# Antibody variants against a YokE-like PH domain

The target is a YokE-like PH domain-containing protein from Bacillota. The site spans several β-strands and neighbouring loops, where hydrophobic side chains lie among acidic and basic ones.

Target sequence: MAASLKERLETEVRTYSENHNLTVQTIDFLYAGPHMRGRHTLILAFTEAGIFTFVFKLSDAEMHFLDAKTIQQIALVKKKLVYRLHIRAITEEGELEEGKYLVSKCVFGRKWHKETLQKLIDKNIQLLSTEK

Starting antibody Fv: VH: QVQLVQSGAEVKKPGSSVKVSCKASGGTFSRYSYHWVRQAPGQGLEWMGIIFPIDGTTYYNQRFKGRVTITADESTSTAYMELSSLRSEDTAVYYCARDSSWVYFPGVISVWGQGTLVTVSS VL: DIVMTQTPLSLSVTPGQPASISCRSSQSVEDDYGDTYLHWYLQKPGQSPQLLIYEVSNRFSGVPDRFSGSGSGTDFTLKISRVEAEDVGVYYCMQGVQIPHTFGQGTKLEIK

Modelled complex:
Amino acid sequence: MAASLKERLETEVRTYSENHNLTVQTIDFLYAGPHMRGRHTLILAFTEAGIFTFVFKLSDAEMHFLDAKTIQQIALVKKKLVYRLHIRAITEEGELEEGKYLVSKCVFGRKWHKETLQKLIDKNIQLLSTEK
Amino acid sequence: QVQLVQSGAEVKKPGSSVKVSCKASGGTFSRYSYHWVRQAPGQGLEWMGIIFPIDGTTYYNQRFKGRVTITADESTSTAYMELSSLRSEDTAVYYCARDSSWVYFPGVISVWGQGTLVTVSS
Amino acid sequence: DIVMTQTPLSLSVTPGQPASISCRSSQSVEDDYGDTYLHWYLQKPGQSPQLLIYEVSNRFSGVPDRFSGSGSGTDFTLKISRVEAEDVGVYYCMQGVQIPHTFGQGTKLEIK
């Protein structure tokens, strides 16, 4: 049996976390598009240790991790038909890193997407602390 | 320390091509996108294009369509810009520049290379 | 393409005096979600450009607070409250809202 997409991504997150001594208890996945040009499909994984970004290529996915310690702001803004998610971080070198994403209210066949979105809404968009 | 170090100055004949390299250090190469911007002598800045090393996506200024190729090599943390069919008006300093975003292109550029002078003369 | 027009193109300022540079875009540099991709860069003599202000009014790390940006829609302003000798160079506004990104012509600031 082929593992579901969510199960495969969870394995990637937990493997990375174990190899880097990160504490991860919950993993919440969310589809997120590029802010304004629709270049490719992204999946974000929100964890206590930070935010993982999966970038899908034709036959594979690359995973990138943004450490919670660097995250300055996570903002979720309701727009007419979608949400806009803004993640802003300052690296240890002092460089600005930021992502802005369009987030659909639901994704066909992916209940976990709407569940994660609702969690972000319920937490009033403060999932990660910039303190320490 | 984040740095972008570019290849050295070049003198080229009209009709030839030039390939400028830009080696990034400090941080993970694929977590950023890289612009190319040129400046003719005594002139302002002109945006040429951008690459996202994470998936190889590129966008070009249509003014250069067909003449500019931007590539990246993650194993060496190096971006490249190749300009073909050179003309005298392509004489300029060519900069590579790193965008703040890993997934889109807001044009917030905090790290610039030192520039590479390309002179096109017969 | 979005044309960025700066005024003045040249500015000569006595040290300690204020300076103001205007940037006008040929169309809105605000996206459908309310973010404005208008940035300011300084190119000091013989150097690469450096980021000063991003998204209209945010000072980049290490930029002195005598620099401030403002504006909306198509009209933007960079202000220097008290010009210092190290501020000499060419100031460029730049839009990042669409491809191709475009710069203003530059404003050369000199000390009297």
């Amino acid at each position: 049996m082929a593992a579901s997409l969510k199960e495969r991504l969870e394995t990637e997150v937990r493997t990375y976390s174990e190899n880097h001594n990160l504490t991860v208890q919950t993993i919440d996945f969310l589809y997120a598009g590029p802010h304004m040009r629709g270049r490719h499909t992204l999946i974000l994984a929100f964890t206590e240790a930070g935010i993982f970004t999966f970038v899908f290529k034709l036959s594979d996915a690359e995973m990138h991790f943004l450490d919670a310690k660097t995250i300055q702001q996570i903002a979720l803004v309701k727009k007419k038909l979608v949400y806009r998610l803004h993640i802003r971080a300052i690296t240890e070198e002092g460089e600005l890193e930021e992502g802005k994403y369009l987030v659909s209210k639901c994704v066909f066949g992916r209940k976990w997407h709407k569940e994660t979105l609702q969690k972000l809404i319920d937490k009033n968009i403060q999932l990660l602390s910039t303190e320490k | 320390q984040v740095q972008l170090v570019q290849s050295g100055a070049e003198v080229k004949k009209p009709g030839s091509s030039v390939k400028v390299s830009c080696k990034a250090s400090g941080g993970t190469f694929s977590r950023y996108s890289y612009h190319w911007v040129r400046q003719a002598p005594g002139q302002g800045l002109e945006w040429m294009g951008i690459i996202f090393p994470i998936d190889g996506t590129t966008y070009y200024n249509q003014r250069f369509k067909g003449r500019v190729t931007i590539t990246a090599d993650e194993s060496t943390s190096t971006a490249y810009m190749e300009l073909s069919s050179l003309r005298s008006e392509d004489t300029a300093v060519y900069y590579c520049a790193r965008d703040s975003s890993w997934v889109y292109f807001p044009g917030v550029i905090s790290v610039w290379g030192q520039g590479t002078l390309v002179t096109v003369s017969s | 393409d979005i044309v960025m027009t700066q005024t003045p193109l040249s500015l000569s300022v006595t040290p300690g005096q204020p300076a103001s540079i205007s940037c006008r875009s040929s169309q809105s540099v605000e996206d459908d979600y309310g973010d404005t991709y208008l940035h300011w860069y300084l190119q000091k003599p013989g150097q690469s450009p450096q980021l000063l202000i991003y998204e209209v009014s945010n000072r980049f790390s290490g930029v002195p607070d005598r620099f401030s940006g403002s504006g909306s829609g198509t009209d933007f302003t960079l202000k220097i409250s008290r010009v210092e000798a190290e501020d000499v160079g060419v100031y460029y506004c730049m839009q990042g809202v669409q491809i191709p990104h475009t710069f203003g012509q530059g404003t050369k600031l000199e000390i009297k």

All structures and binding effects here are computed predictions, and none comes from an experiment. Residues are numbered sequentially along each chain, without an antibody numbering scheme. Each variant is built on the running best and compared with it, beginning with the starting Fv.

## CDR-H3 and the surrounding loops

Variant 1 changes heavy-chain aspartate 55 to glycine in CDR-H2, heavy-chain phenylalanine 105 to tyrosine in CDR-H3, and light-chain tyrosine 33 to lysine in CDR-L1. The aspartate grazes target His40 and Lys57, and the phenylalanine rests against target Arg37. The tyrosine contacts target Lys79 and Leu102, and its backbone hydrogen-bonds to target Lys79 and Arg84.

By the model, this variant is far less likely to bind, and it is dropped. No reliable pose emerges. A lysine beside target Lys79 and Arg84 could replace aromatic packing with repulsion, but the three effects cannot be separated.

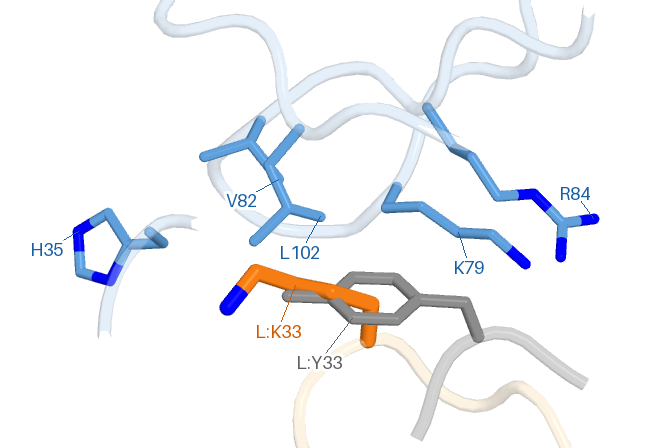
Light-chain tyrosine 33 to lysine near target Lys79, Arg84 and Leu102, with the old side chain gray, the new one orange and target residues blue. These views use one predicted model apiece and draw its polar contacts as dashes; a bond that most other predictions lack is treated as absent in the text.

Variant 2 changes heavy-chain tryptophan 102 to asparagine and valine 103 to phenylalanine, both in CDR-H3. The tryptophan only brushes target Thr53, Glu97 and Tyr101, while the valine sits against target Leu42.

The modelled interaction gets stronger, and the pair enters the running best. Heavy-chain Asn102 has no lasting contact, while Phe103 reaches target His40, Leu42 and Val55. The ring probably covers this largely hydrophobic patch more fully than valine, though neither mutation is tested alone.

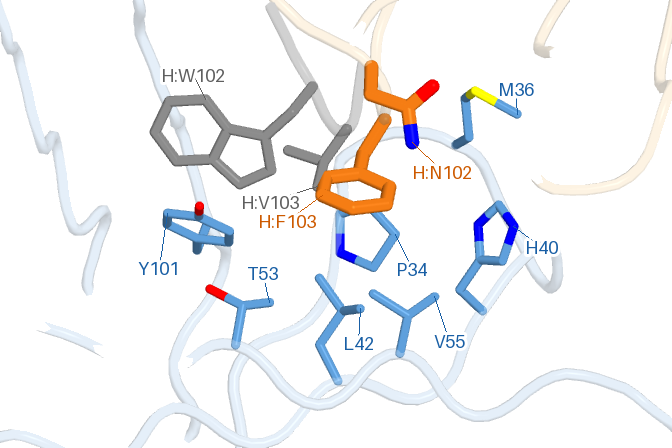
Heavy-chain valine 103 to phenylalanine and tryptophan 102 to asparagine, with target His40, Leu42, Thr53 and Val55.

Variant 3 takes heavy-chain phenylalanine 103 to serine, replacing the ring that touches target His40, Leu42 and Val55.

The mutation is predicted to be damaging, so phenylalanine stays. Serine instead contacts target Tyr101 and hydrogen-bonds to the backbone of target Lys100. These contacts apparently cannot repay the lost hydrophobic packing.

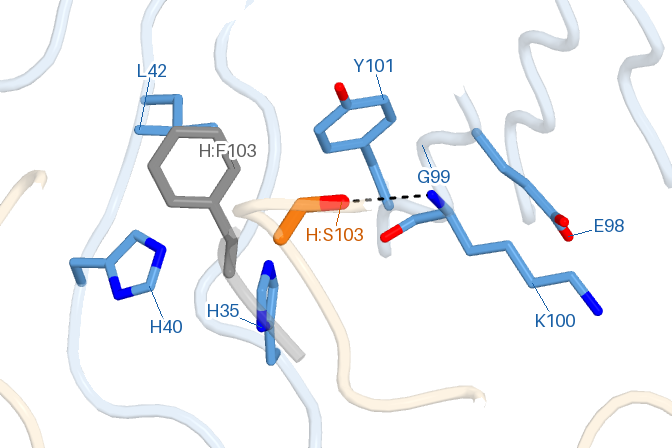
Heavy-chain phenylalanine 103 to serine, with target His40, Leu42, Lys100 and Tyr101.

## The edges of the interface

Variant 4 changes light-chain threonine 36 to glutamate. This CDR-L1 threonine has no persistent contact with the target.

The mutation is predicted to be tolerated, with no clear gain, and is not kept. Glutamate also finds no partner, which may explain the indifference, although a salt bridge between light-chain Asp31 and target Arg84 disappears.

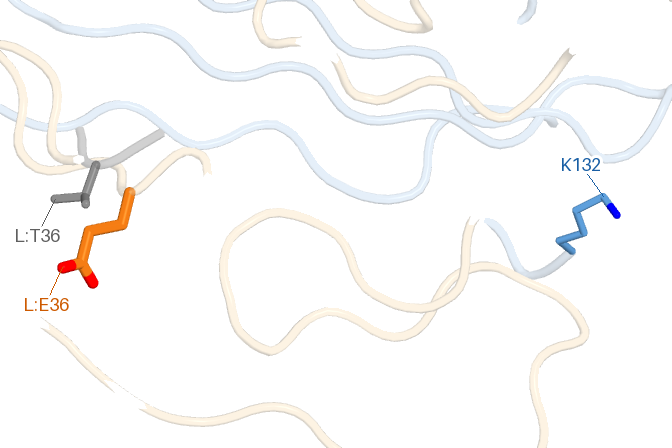
Light-chain threonine 36 to glutamate, with target Lys132.

Variant 5 combines heavy-chain serine 110 to glycine in CDR-H3 with light-chain tyrosine 54 to lysine in the framework. The serine hydrogen-bonds to target Glu95, and the tyrosine lies against target Leu96.

The pair is predicted to be severely damaging and is discarded. The antibody cannot be placed with confidence. Losing two neighbouring holds on one target strand is a plausible cause, and glycine may also loosen the loop.

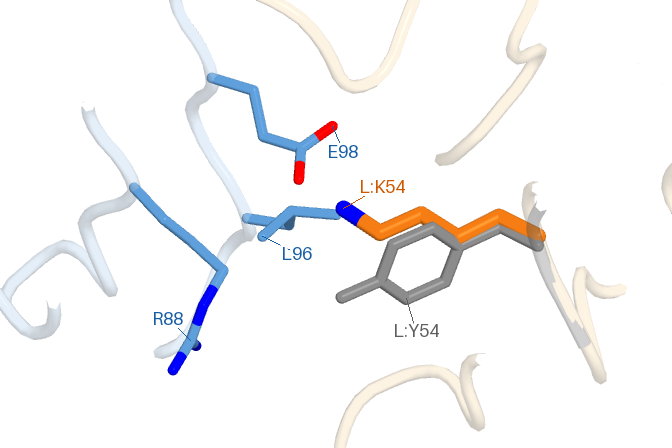
Light-chain tyrosine 54 to lysine, laid onto the earlier design's pose, with target Arg88, Leu96 and Glu98.

Variant 6 changes heavy-chain threonine 57 to tyrosine in CDR-H2, where the threonine touches target Arg39.

This variant is more likely to bind, by the model, and becomes the running best. Tyrosine touches the same arginine, and heavy-chain Phe103 gains contact with target His64. An aromatic ring offers arginine a broader surface than threonine does, which may account for the gain.

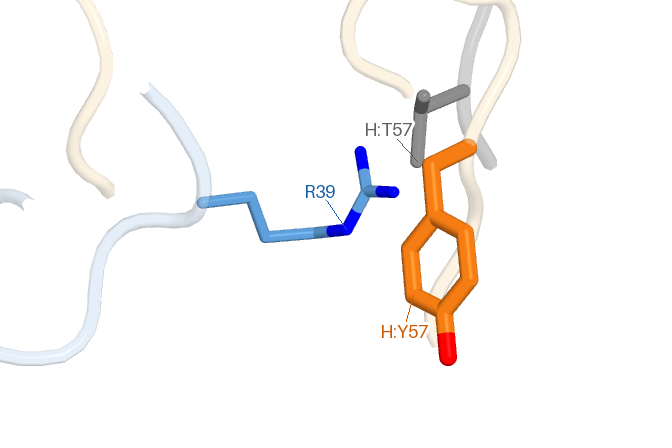
Heavy-chain threonine 57 to tyrosine, with target Arg39.

## The target strands facing CDR-H3 and the light chain

Variant 7 changes heavy-chain serine 101 to histidine and asparagine 102 to tryptophan in CDR-H3, plus light-chain aspartate 35 to tryptophan in CDR-L1. The serine skims target Glu98, with which the asparagine now shares a backbone hydrogen bond. The aspartate forms salt bridges with target Arg84 and Lys100.

The combination is predicted to be advantageous, and all three are carried forward. Heavy-chain His101 contacts target Glu98 and hydrogen-bonds to Lys100. Heavy-chain Trp102 keeps the backbone bond, meets target His64 and Leu66, and hydrogen-bonds to target Glu97. Light-chain Trp35 lies against target Arg84 and Lys100. Added packing seems to outweigh the lost salt bridges, but this variant cannot apportion the credit.

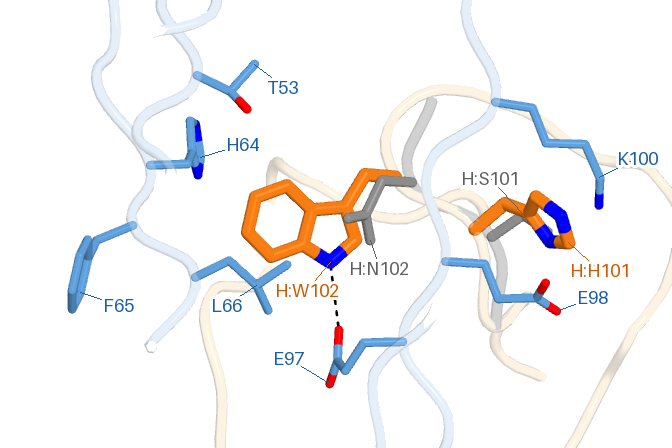
Heavy-chain asparagine 102 to tryptophan and serine 101 to histidine, with target His64, Leu66, Glu97, Glu98 and Lys100.

Variant 8 changes light-chain tyrosine 54 to aspartate, at the framework position that covers target Leu96.

The modelled interaction gets weaker, and tyrosine is retained. Aspartate makes no stable contact, the pose shifts, and heavy-chain Ser100 also loses target Leu96. A short, charged side chain is probably a poor partner for leucine. Variant 5 fits a need for the ring here, although it carries a second mutation.

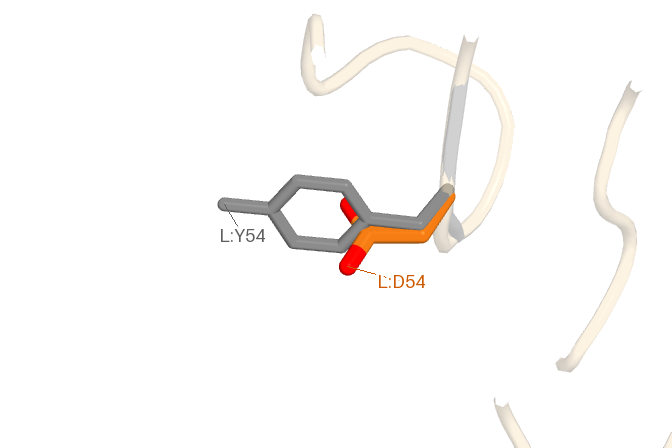
Light-chain tyrosine 54 to aspartate, with the old binder laid onto the new pose and no target residue close enough to draw.

Variant 9 changes heavy-chain tyrosine 104 to glycine in CDR-H3, with light-chain aspartate 32 to glutamate and tryptophan 35 to aspartate in CDR-L1. The tyrosine touches target His35, the original aspartate has no regular partner, and the tryptophan covers target Arg84 and Lys100.

By the model, the variant is less likely to bind, so it is set aside. Glycine hardly reaches target His35, glutamate remains unengaged, and light-chain Asp35 recovers its salt bridges. Removing two aromatic surfaces is the likely cost.

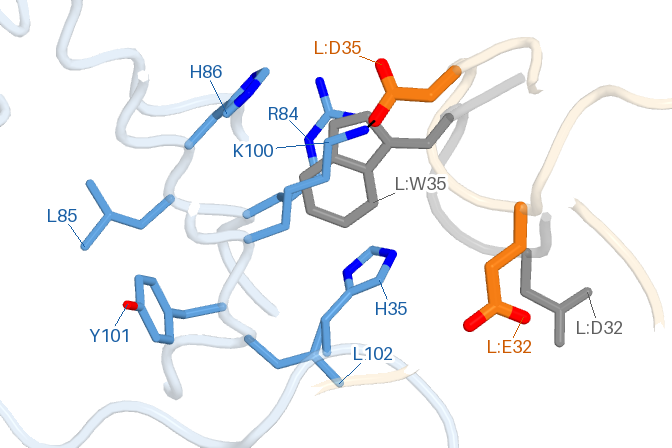
Light-chain tryptophan 35 to aspartate and aspartate 32 to glutamate, with target Arg84, His86 and Lys100.

Variant 10 makes only light-chain aspartate 32 to glutamate, replacing a residue with no sustained target contact.

The modelled interaction is essentially unchanged, and the running best stands. Glutamate keeps the charge and likewise stays clear of the target, suggesting that the other two mutations cause the loss in variant 9.

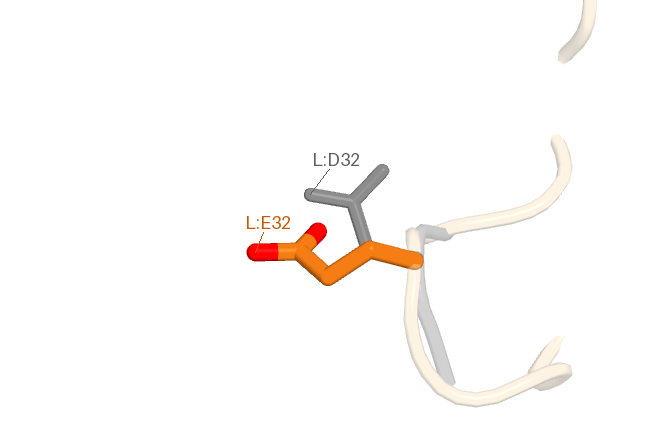
Light-chain aspartate 32 to glutamate, with no target residue near enough to draw.

Variant 11 changes heavy-chain arginine 31 to threonine in CDR-H1, with heavy-chain serine 100 to isoleucine and histidine 101 to asparagine in CDR-H3. The arginine hydrogen-bonds to target His64. The serine touches target Leu96 and pairs with the backbone of Glu98, while the histidine contacts target Glu98 and Lys100.

The set is predicted to be damaging and is not kept. Threonine touches target His64 without the hydrogen bond, isoleucine adds contact with target Glu97, and asparagine keeps a bond to target Lys100 but loses the packing. Heavy-chain Asp55 also loses its links to target Arg39 and His40. The lost polar contacts may matter, but no single mutation can be blamed.

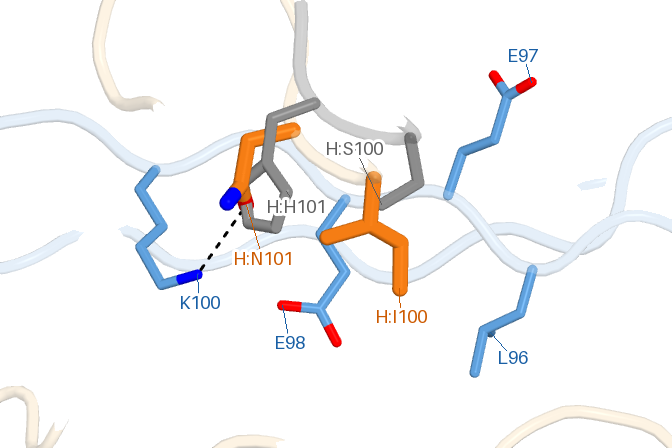
Heavy-chain serine 100 to isoleucine and histidine 101 to asparagine, with target Leu96, Glu97, Glu98 and Lys100.

## Around target Arg84, Glu98 and Lys100

Variant 12 pairs heavy-chain histidine 101 to serine with light-chain tryptophan 35 to aspartate. Both old residues touch target Lys100, with the histidine also on target Glu98 and the tryptophan on target Arg84.

The modelled interaction gets much weaker, and the pair is rejected. Serine only grazes target Glu98, aspartate forms its two salt bridges, and the pose moves. Removing both rings from around target Lys100 may leave this region poorly anchored.

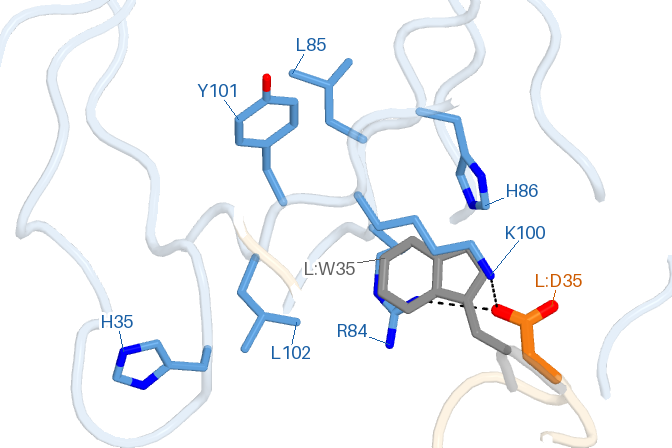
Light-chain tryptophan 35 to aspartate in variant 12, with target Arg84, His86 and Lys100.

Variant 13 makes light-chain tryptophan 35 to aspartate alone, replacing the ring against target Arg84 and Lys100.

This variant is less likely to bind, by the model, so tryptophan remains. Aspartate forms salt bridges with both residues, while heavy-chain His101 loses its hydrogen bond to target Lys100. Exposed salt bridges compete with water, and a broad ring against these long basic side chains may be worth more than an opposite charge.

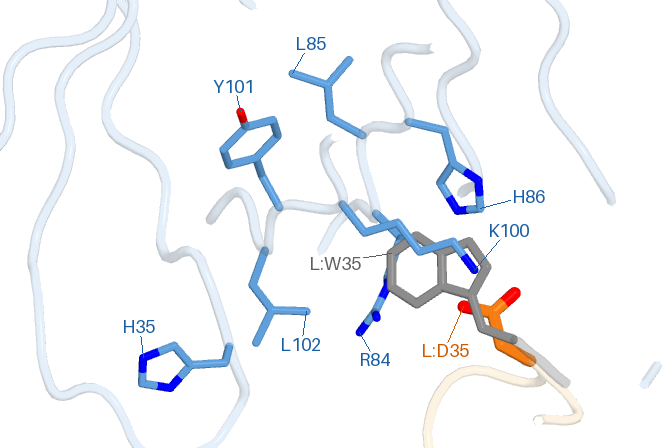
Light-chain tryptophan 35 to aspartate in variant 13, with target Arg84, His86 and Lys100.

Variant 14 changes heavy-chain serine 100 to lysine and valine 108 to tyrosine, both in CDR-H3. The serine lies against target Leu96 and bonds to the backbone of Glu98, and the valine lightly brushes those same residues.

The pair is predicted to be strongly damaging and is dropped. There is no dependable pose to inspect. Although the target strand is acidic, two larger side chains may crowd it and disrupt the backbone pairing.

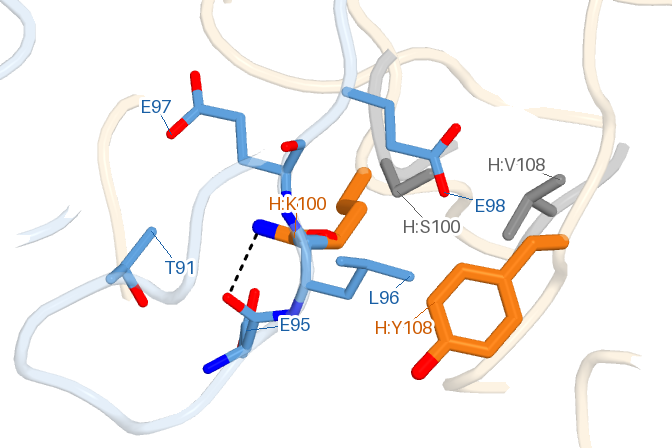
Heavy-chain serine 100 to lysine and valine 108 to tyrosine, with target Glu95, Leu96, Glu97 and Glu98.

Variant 15 makes heavy-chain histidine 101 to serine alone. The histidine rests against target Glu98 and Lys100 and hydrogen-bonds to the latter.

The modelled interaction gets stronger, and serine is carried forward. It makes only glancing contact with those residues, but heavy-chain Ser100 gains packing against target Glu98, and heavy-chain Phe103 against target Thr53. A smaller residue may let the loop settle better. The same mutation deepens the predicted loss in variant 12, so its benefit appears to depend on light-chain Trp35.

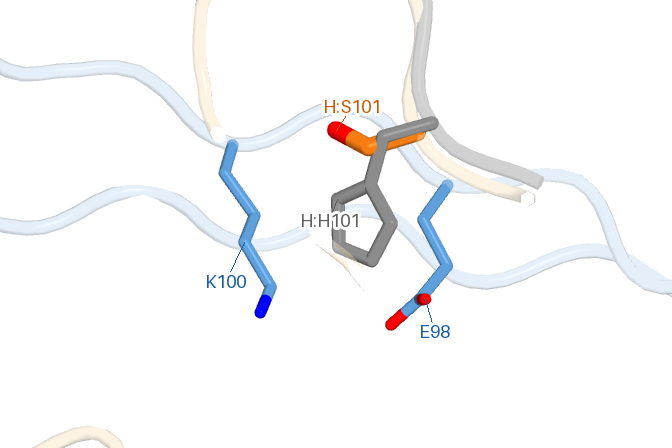
Heavy-chain histidine 101 to serine, with target Glu98 and Lys100.

## The whole interface

Variant 15 is the overall best. By the model, it is far more likely to bind than the start, and its interface is predicted with confidence. Its net mutations are heavy-chain threonine 57 to tyrosine, heavy-chain valine 103 to phenylalanine and light-chain aspartate 35 to tryptophan.

Final antibody Fv: VH: QVQLVQSGAEVKKPGSSVKVSCKASGGTFSRYSYHWVRQAPGQGLEWMGIIFPIDGYTYYNQRFKGRVTITADESTSTAYMELSSLRSEDTAVYYCARDSSWFYFPGVISVWGQGTLVTVSS VL: DIVMTQTPLSLSVTPGQPASISCRSSQSVEDDYGWTYLHWYLQKPGQSPQLLIYEVSNRFSGVPDRFSGSGSGTDFTLKISRVEAEDVGVYYCMQGVQIPHTFGQGTKLEIK

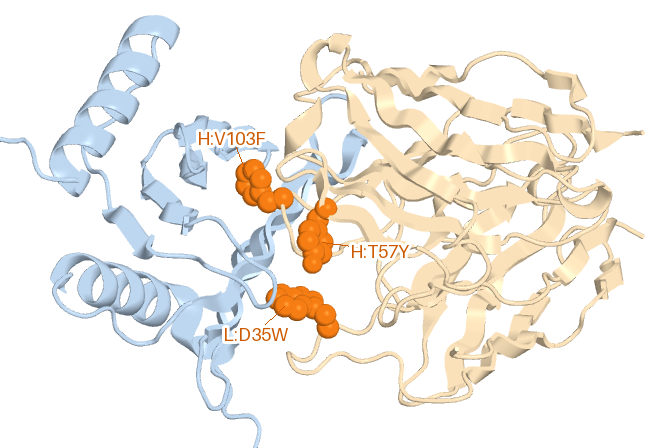
The final complex, with the target pale blue, the binder pale orange and side chains that differ from the start as orange spheres.

The predictions favor aromatic side chains on both hydrophobic and basic parts of this target. In the final complex, heavy-chain Phe103 meets target Thr53, Val55 and His64, and heavy-chain Tyr57 lies against target Arg37. Light-chain Trp35 covers target Arg84, His86 and Lys100, while light-chain Tyr54 covers target Arg88 and Leu96. Each of these preferences has support from a single-mutation variant.

They also favor a CDR-H3 that pairs with the backbone of target Glu98, here through heavy-chain Ser100 and Trp102, with a small serine between them when light-chain Trp35 is present. Glutamate at light-chain position 32 or 36 offers no predicted gain.

The changes to avoid, by the model, are serine at heavy-chain 103 and aspartate at light-chain 35 or 54, even where a new hydrogen bond or salt bridge forms. Bulky residues at heavy-chain 100, and loss of the rings at heavy-chain 104 or light-chain 33, also look unfavorable, though that evidence comes only from combined mutations.